The target is an HTH merR-type domain-containing protein from Cyanophyceae.

Target sequence: MTTTTAASSLTTAPTYSYKELIRTLSKRLRRRITKSTLSRWMALALIPPNPTGKPRKYSERDVLKIWFIARAIERNRNATLAQERLIDFLENYPCL

Starting binder, a nanobody numbered sequentially along its chain: EVQLVESGGGLVQAGGSLRLSCVASGITISNSPMAWYRQPPGNERDWVATIIRERTSYADSVKGRFTVSRDNAKNTLYLQMNSLEPEDTATYYCWDSLRSIWGQGTLVTVSS

Co-folded model of the target and the binder:
Amino acid sequence: MTTTTAASSLTTAPTYSYKELIRTLSKRLRRRITKSTLSRWMALALIPPNPTGKPRKYSERDVLKIWFIARAIERNRNATLAQERLIDFLENYPCL
Amino acid sequence: EVQLVESGGGLVQAGGSLRLSCVASGITISNSPMAWYRQPPGNERDWVATIIRERTSYADSVKGRFTVSRDNAKNTLYLQMNSLEPEDTATYYCWDSLRSIWGQGTLVTVSS
């Protein structure tokens, strides 16, 4: 009841603006993140660009996926492997 | 020129099946992570399914009814949709994540 709730409470509800997304990820990764780098990480995290052009918000789940990709690429420099690991992780934690 | 073209959409009765195709030209998709999205009328584009190599994953709303697959010889991504429901009505798009390229979409209408 007490400790496992944090992981299962990750939500798909959009709460982060694009600016907040950059700021949050920069803090968690302890480095400045360019727009081009973020765009590549988002695509690898299976978060496509919004084709309608309207401002989009991002969820805690989106932050987790992007962070996961960023860490996996830093470790292995293999985008396809990073995505495979992300998919495996999400299948084991589908509520995330 | 690099391009993704979806086809196979149409009008179908609830409970029916359709197979969508996404043919890639100008790139080889065999090791490219690919996904299907759908955009219901008046709504945002929602994730449906992803394939990376042979590993697949699905949105809860389609799990068990939809199957994504890839035919590398034909450079084509498929979405087999069974037990269709009116809520599946949408324009379906394929997406290549490595190049962040969308197809033009194919409309699926499921009548009750």

Every effect on binding described here, like every structure, is predicted by computation and has not been measured.

What happens when the binder's isoleucine 52 changes to leucine and serine 57 to arginine? The variant scores about level with the starting design, which remains the current lead. Both positions lie in the CDR2 loop. Ile52 rests against the target's Gln83, Glu84 and Ile87, whereas Leu52 keeps only the latter two. Arg57 trades serine's contact with target Glu91 for Leu90 and brings its positive charge near target Arg61. Elsewhere, binder Ser97 gains a hydrogen bond to the backbone of target Ala43, and binder Thr50 leaves target Leu46. The gains and losses may cancel.

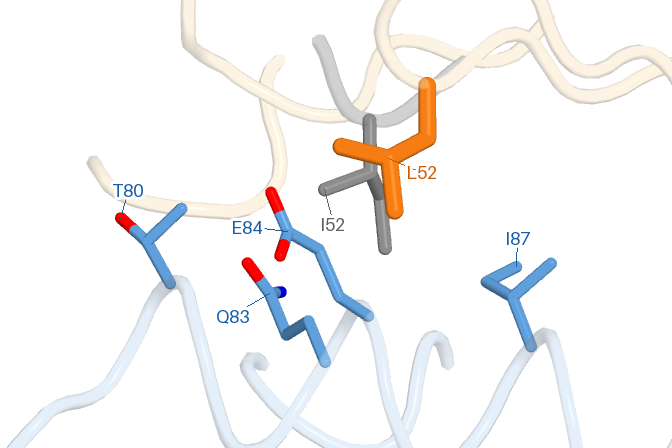
Isoleucine 52 (gray) to leucine (orange), with target Thr80, Gln83, Glu84 and Ile87 in blue. In every panel, a dashed line is a polar contact in that particular model; the discussion ignores those that don't recur across predictions.

How does the binder fare with arginine 53 changed to tyrosine? This substitution is predicted to impair binding. Arg53, in CDR2, lies against Glu84 on a target helix and forms a salt bridge with it. The variant cannot be placed reliably on the target, but tyrosine has no positive charge, so losing that pairing is a likely cause.

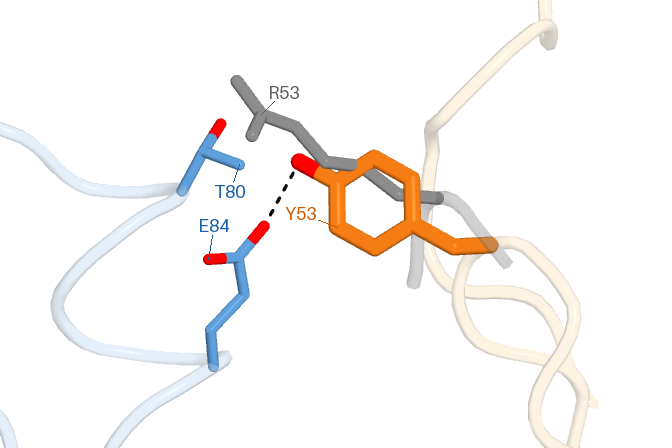
Arginine 53 to tyrosine, beside target Thr80 and Glu84.

What about arginine 53 to aspartate? The variant scores far below the current lead. Its position on the target is uncertain, but the substitution puts a negative charge where arginine paired with the negative target Glu84. Repulsion on top of a lost salt bridge could explain why aspartate costs more than tyrosine.

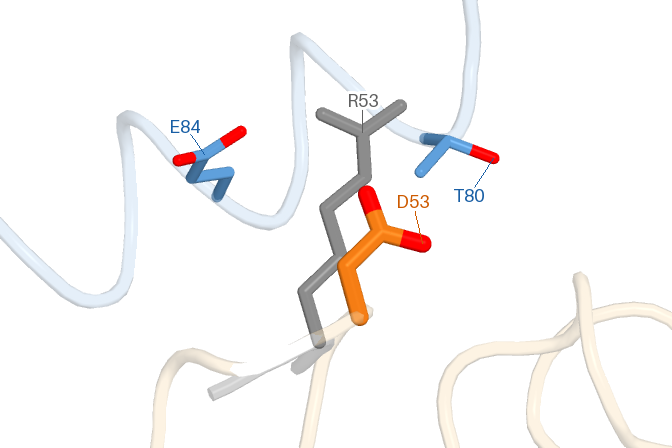
Arginine 53 to aspartate, beside target Thr80 and Glu84.

What follows from changing serine 97 to asparagine in the binder's CDR3 loop? The result is a poorer predicted binder. Ser97 donates or accepts a hydrogen bond with target Gln83. Asparagine is also polar, but its larger amide may not suit the geometry of this pose. No dependable model of the new complex is available to check that idea.

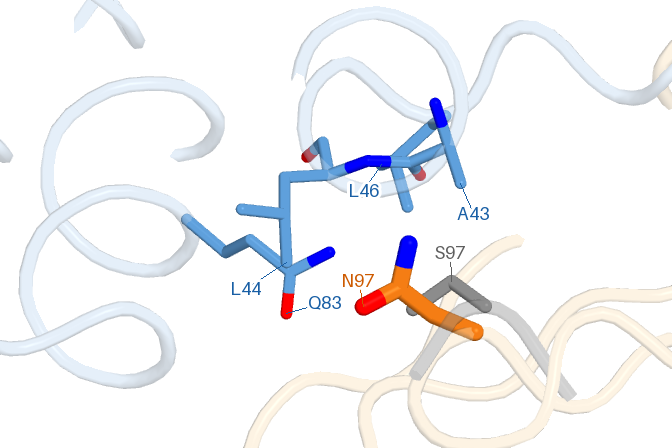
Serine 97 to asparagine, overlaid on the earlier pose, with target Ala43, Leu44, Leu46 and Gln83.

What if arginine 53 changes to serine together with serine 57 to tyrosine? The variant is much less likely to bind, by the model. Ser53 cannot make the salt bridge to target Glu84, and Tyr57 puts a large ring where a small side chain met target Glu91. The new contacts are unresolved. The outcome agrees with the other losses of Arg53, though Tyr57 may share the blame.

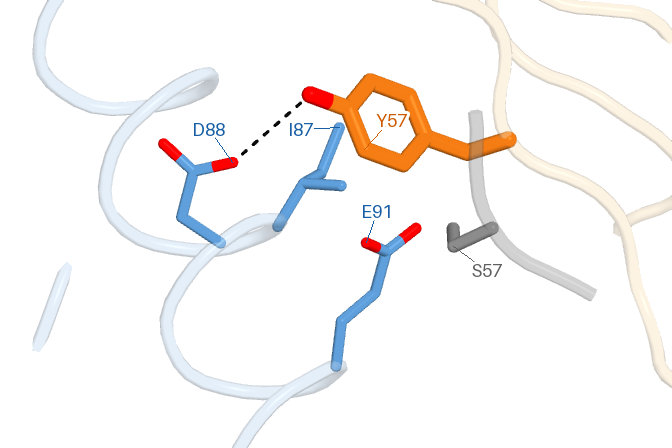
Serine 57 to tyrosine, near target Ile87, Asp88 and Glu91.

How do arginine 55 to serine and serine 97 to leucine work together? They are predicted to impair binding severely. In the current lead, CDR2's Arg55 lies along target Ile87 and forms a salt bridge with target Asp88, while Ser97 hydrogen-bonds to target Gln83. Serine lacks the charge for the first bond, and leucine lacks a polar group for the second. No clear pose emerges, and either loss could be responsible.

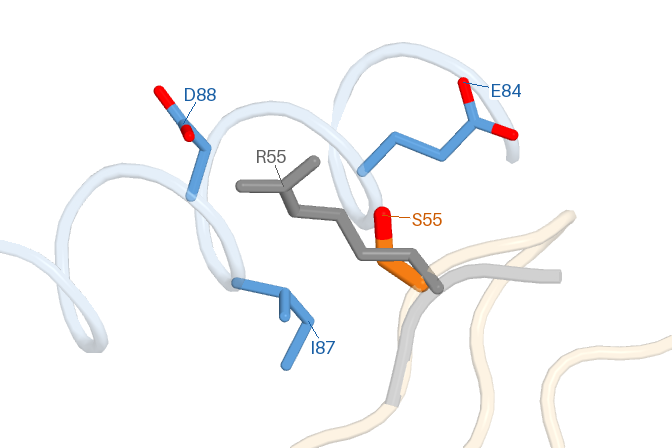
Arginine 55 to serine, overlaid on the earlier pose, with target Glu84, Ile87 and Asp88.

What is the effect of serine 97 to arginine with serine 100 to asparagine? This variant is a far poorer predicted binder. Of these CDR3 residues, Ser97 bonds to target Gln83, while Ser100 only grazes target Ala43 and Pro49. A long, charged arginine may be hard to accommodate at 97, but the variant has no trustworthy placement and the two effects cannot be separated.

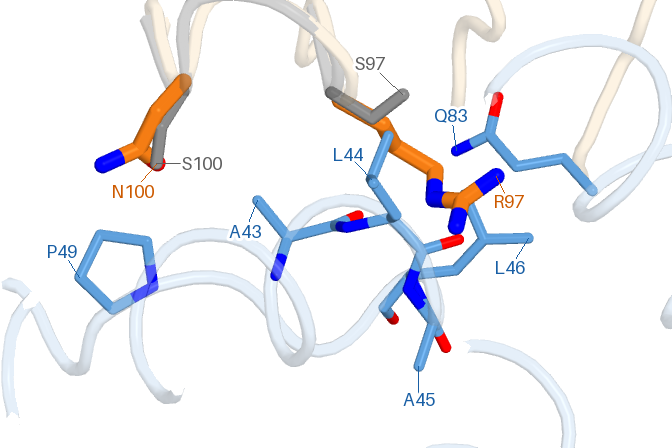
Serine 97 to arginine and serine 100 to asparagine, overlaid on the earlier pose, near target Ala43, Leu46, Pro49 and Gln83.

What happens with tyrosine 58 to tryptophan and leucine 98 to glycine? The pair is predicted to improve binding, and this variant becomes the current lead. Tyr58 in CDR2 only brushes target Glu91, and Leu98 in CDR3 skims target Arg40, Leu44 and Ala79. Neither replacement touches the target consistently, so direct contacts do not explain the gain.

The binder does shift, and its framework Trp102 gains a hydrogen bond to the backbone of target Pro49. Binder Tyr37 loses its hydrogen bond to the backbone of target Leu46, binder Thr50 leaves that same residue, and binder Ile52 leaves target Gln83. Glycine's flexibility might let CDR3 settle differently, but neither substitution can be credited alone.

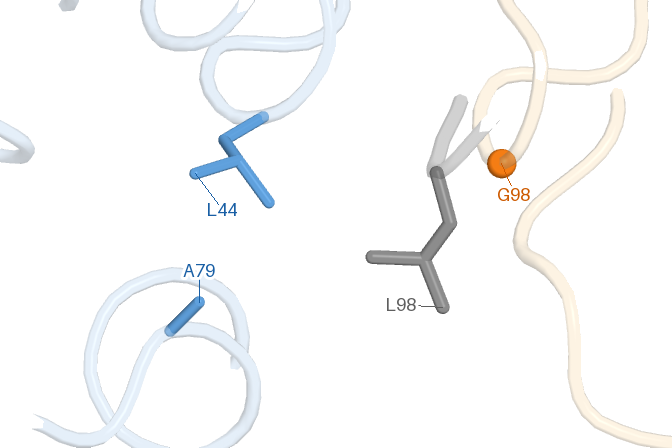
Leucine 98 to glycine, with target Leu44 and Ala79.

How does serine 97 to asparagine fare in this new background? Predicted binding is essentially unchanged, and the substitution is not kept. Ser97 now has only glancing contact with target Ala43, Leu46 and Gln83, while Asn97 settles against Leu46. As the pose moves, binder Glu44, Trp47 and Ile52 meet target Arg56, Thr12 and Leu90, respectively, and binder Trp95 loses target Ala43 and Pro49. Asparagine may cost less here because serine no longer has a steady hydrogen bond to give up.

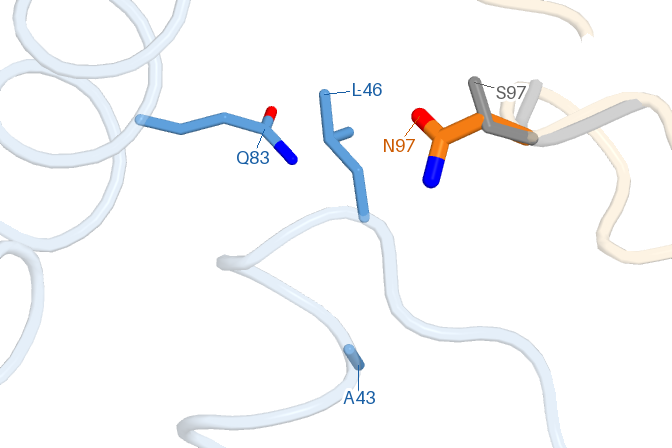
Serine 97 to asparagine, with the old binder overlaid on the new pose, near target Ala43, Leu46 and Gln83.

What does changing tryptophan 95 to proline do? It makes the design far less likely to bind, by the model. Trp95 in CDR3 covers target Ala43 and the adjoining loop residues Leu46, Ile47, Pro48 and Pro49. The variant has no reliable pose, but proline presumably covers much less of this nonpolar patch and may also distort the binder's backbone.

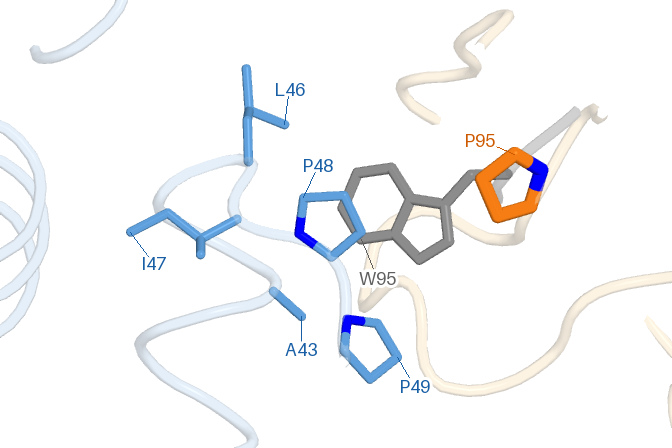
Tryptophan 95 to proline, overlaid on the earlier pose, with target Ala43 and Leu46 through Pro49.

And tryptophan 95 to valine? This variant also scores far below the current lead, with its contacts undetermined. Valine is hydrophobic and lacks proline's backbone restrictions, yet it is much smaller than tryptophan. That suggests the target patch from Ala43 to Pro49 needs a broad side chain as well as a nonpolar one.

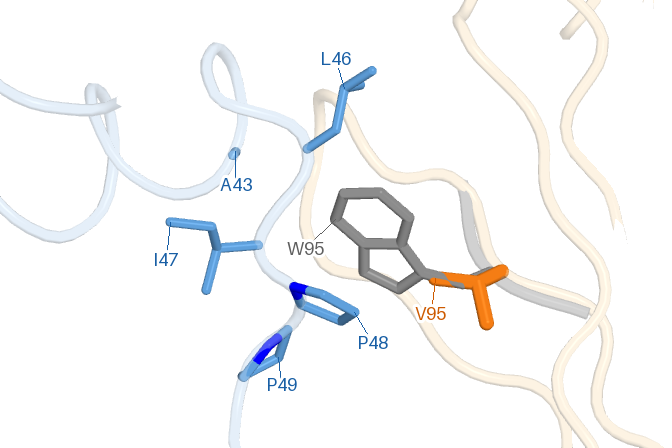
Tryptophan 95 to valine, overlaid on the earlier pose, with target Ala43 and Leu46 through Pro49.

What comes of pairing arginine 55 to histidine with tryptophan 95 to asparagine? The combination is predicted to impair binding greatly. In the current lead, Arg55 forms salt bridges with target Asp88 and Glu91, which a shorter, mostly neutral histidine is unlikely to maintain. Asparagine puts a small polar group where Trp95 covered the target's nonpolar loop. The pose is uncertain, and since replacing Trp95 is so costly on its own, histidine's share is unknown.

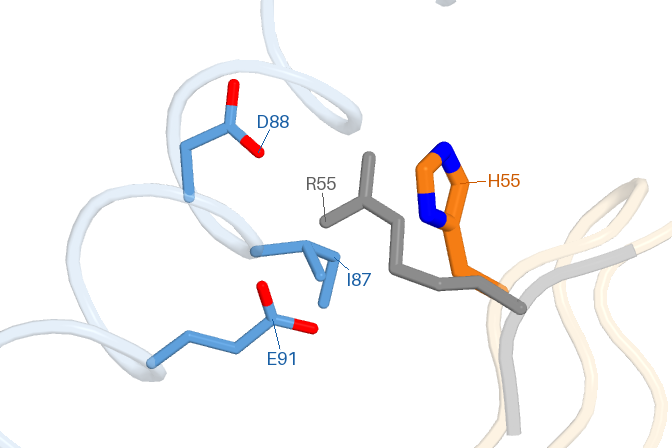
Arginine 55 to histidine, overlaid on the earlier pose, with target Ile87, Asp88 and Glu91.

How does the binder respond to isoleucine 52 to threonine plus serine 100 to glycine? It becomes a much poorer predicted binder. Ile52 makes a hydrophobic contact with target Ile87, and Ser100 lightly touches target Ala43 and Pro49. Threonine's hydroxyl may suit Ile87 poorly, or another glycine may leave CDR3 too loose. Without a well-defined complex, both explanations stay open.

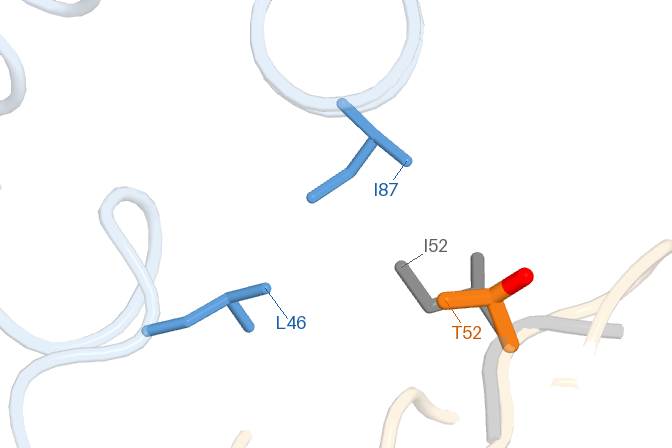
Isoleucine 52 to threonine, overlaid on the earlier pose, with target Leu46 and Ile87.

What results from proline 33 to serine together with serine 57 to arginine? The variant scores above the current lead and takes its place. The pose shifts, and where Pro33 in CDR1 leaned on target Leu46, Ser33 hydrogen-bonds to target Gln83. Ser57 had no lasting contact, whereas the longer Arg57 reaches target Ile87, plausibly using the nonpolar stem of its side chain. Both new contacts could help, and this variant does not show which matters more.

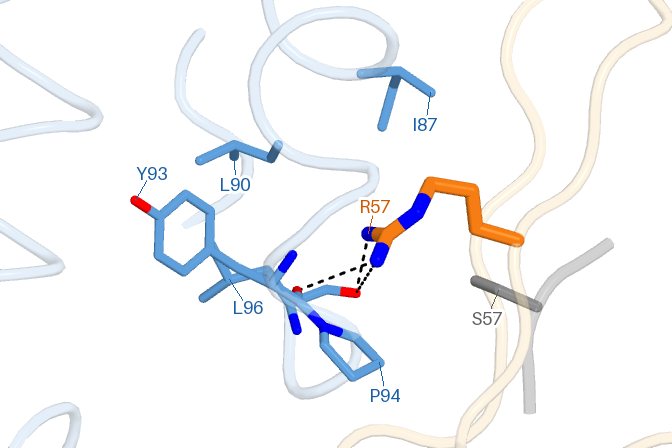
Serine 57 to arginine, with target Ile87, Leu90, Tyr93, Pro94 and Leu96.

What about isoleucine 52 to valine? This variant is more likely to bind, by the model, and becomes the current lead. Ile52 contacts target Gln83 and Ile87. Val52 keeps both and adds target Glu84, against which the neighboring binder Arg53 now also packs. Valine retains isoleucine's branched, nonpolar character with one carbon fewer, which may let CDR2 sit closer to the target helix.

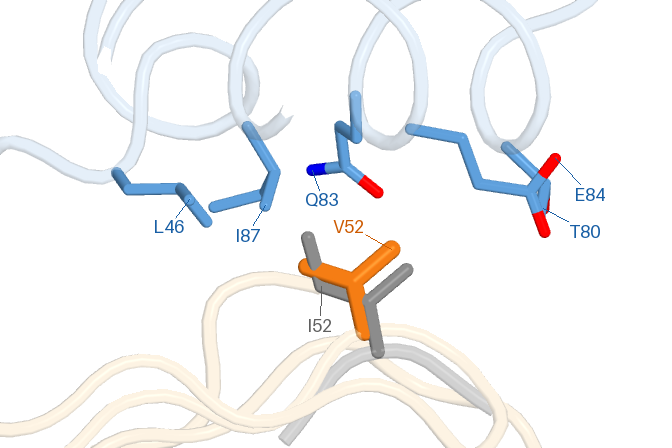
Isoleucine 52 to valine, with target Leu46, Thr80, Gln83, Glu84 and Ile87.

What is the outcome of serine 97 to phenylalanine? The substitution is predicted to impair binding sharply. Ser97 sits just within reach of target Ala43, Leu46 and Gln83. The variant cannot be positioned with confidence, but a bulky ring may crowd a space that serine fits easily. A residue can evidently matter even when it makes little contact.

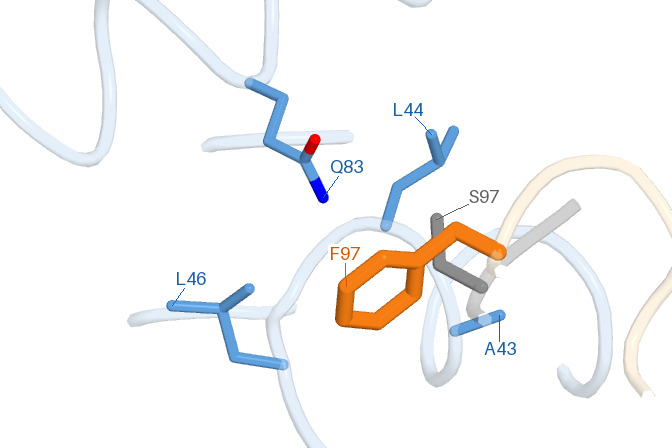
Serine 97 to phenylalanine, with target Ala43, Leu44, Leu46 and Gln83.

What if serine 97 to phenylalanine comes with arginine 99 to asparagine? The variant scores far below the current lead and is dropped. Position 99 in CDR3 makes no stable target contact with either side chain. Phe97 presses on target Ala43 and Leu46, and binder Trp95 loses those same partners. Binder Thr50 and Val52 pick up target Leu46, while Val52 leaves target Glu84. The ring appears to compete with Trp95 for one patch, which would also fit the result for phenylalanine alone.

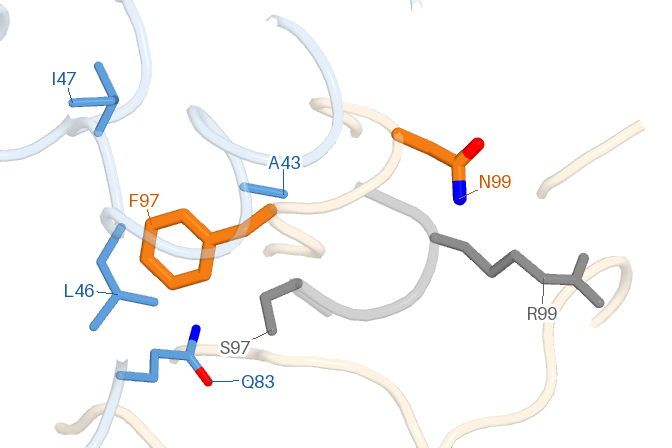
Serine 97 to phenylalanine and arginine 99 to asparagine, with target Ala43, Leu46, Ile47 and Gln83.

The best design overall carries proline 33 to serine, isoleucine 52 to valine, serine 57 to arginine, tyrosine 58 to tryptophan and leucine 98 to glycine. It is a far better predicted binder than the starting design, and its interface is modelled with moderate confidence.

Final sequence: EVQLVESGGGLVQAGGSLRLSCVASGITISNSSMAWYRQPPGNERDWVATIVRERTRWADSVKGRFTVSRDNAKNTLYLQMNSLEPEDTATYYCWDSGRSIWGQGTLVTVSS

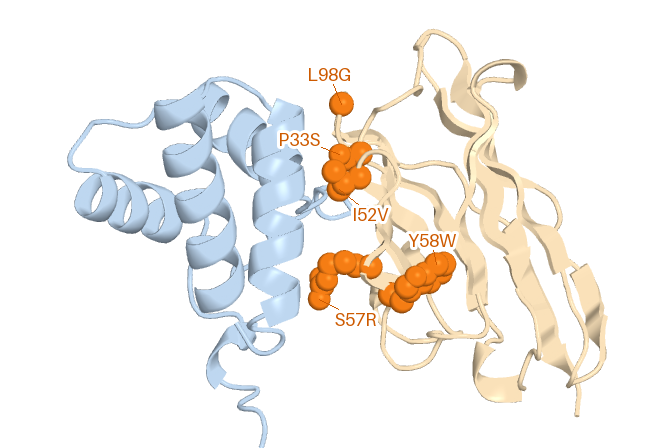
The final complex, with the target in pale blue, the binder in pale orange and the side chains that differ from the start as orange spheres.

The predictions favor a binder that engages two parts of this target. The nonpolar patch formed by target Ala43 and the loop from Leu46 to Pro51 calls for a broad aromatic side chain at binder position 95. The framework supports Trp95 there: Tyr37 meets target Pro48, Arg45 meets target Pro51, and Trp102 touches both while hydrogen-bonding to the backbone of target Pro49.

Along the target helix from Thr80 to Glu91, the predictions favor positive charges at binder positions 53 and 55, paired with target Glu84 and Asp88. They also favor a compact hydrophobic valine at 52, against target Gln83, Glu84 and Ile87. Binder Ser33, bonded to target Gln83, and binder Arg57, lying along target Ile87, Leu90 and Glu91, are supported as a pair, although Arg57 sits near the like-charged target Arg61. Binder Trp58 and Gly98 are likewise supported only together, and seem to act indirectly.

The changes to avoid, by the model, are shrinking Trp95, removing or reversing the charge of Arg53, and putting a bulky side chain at 97. Replacing Arg55 or making position 52 polar also looks unfavorable, though those changes appear only alongside other substitutions.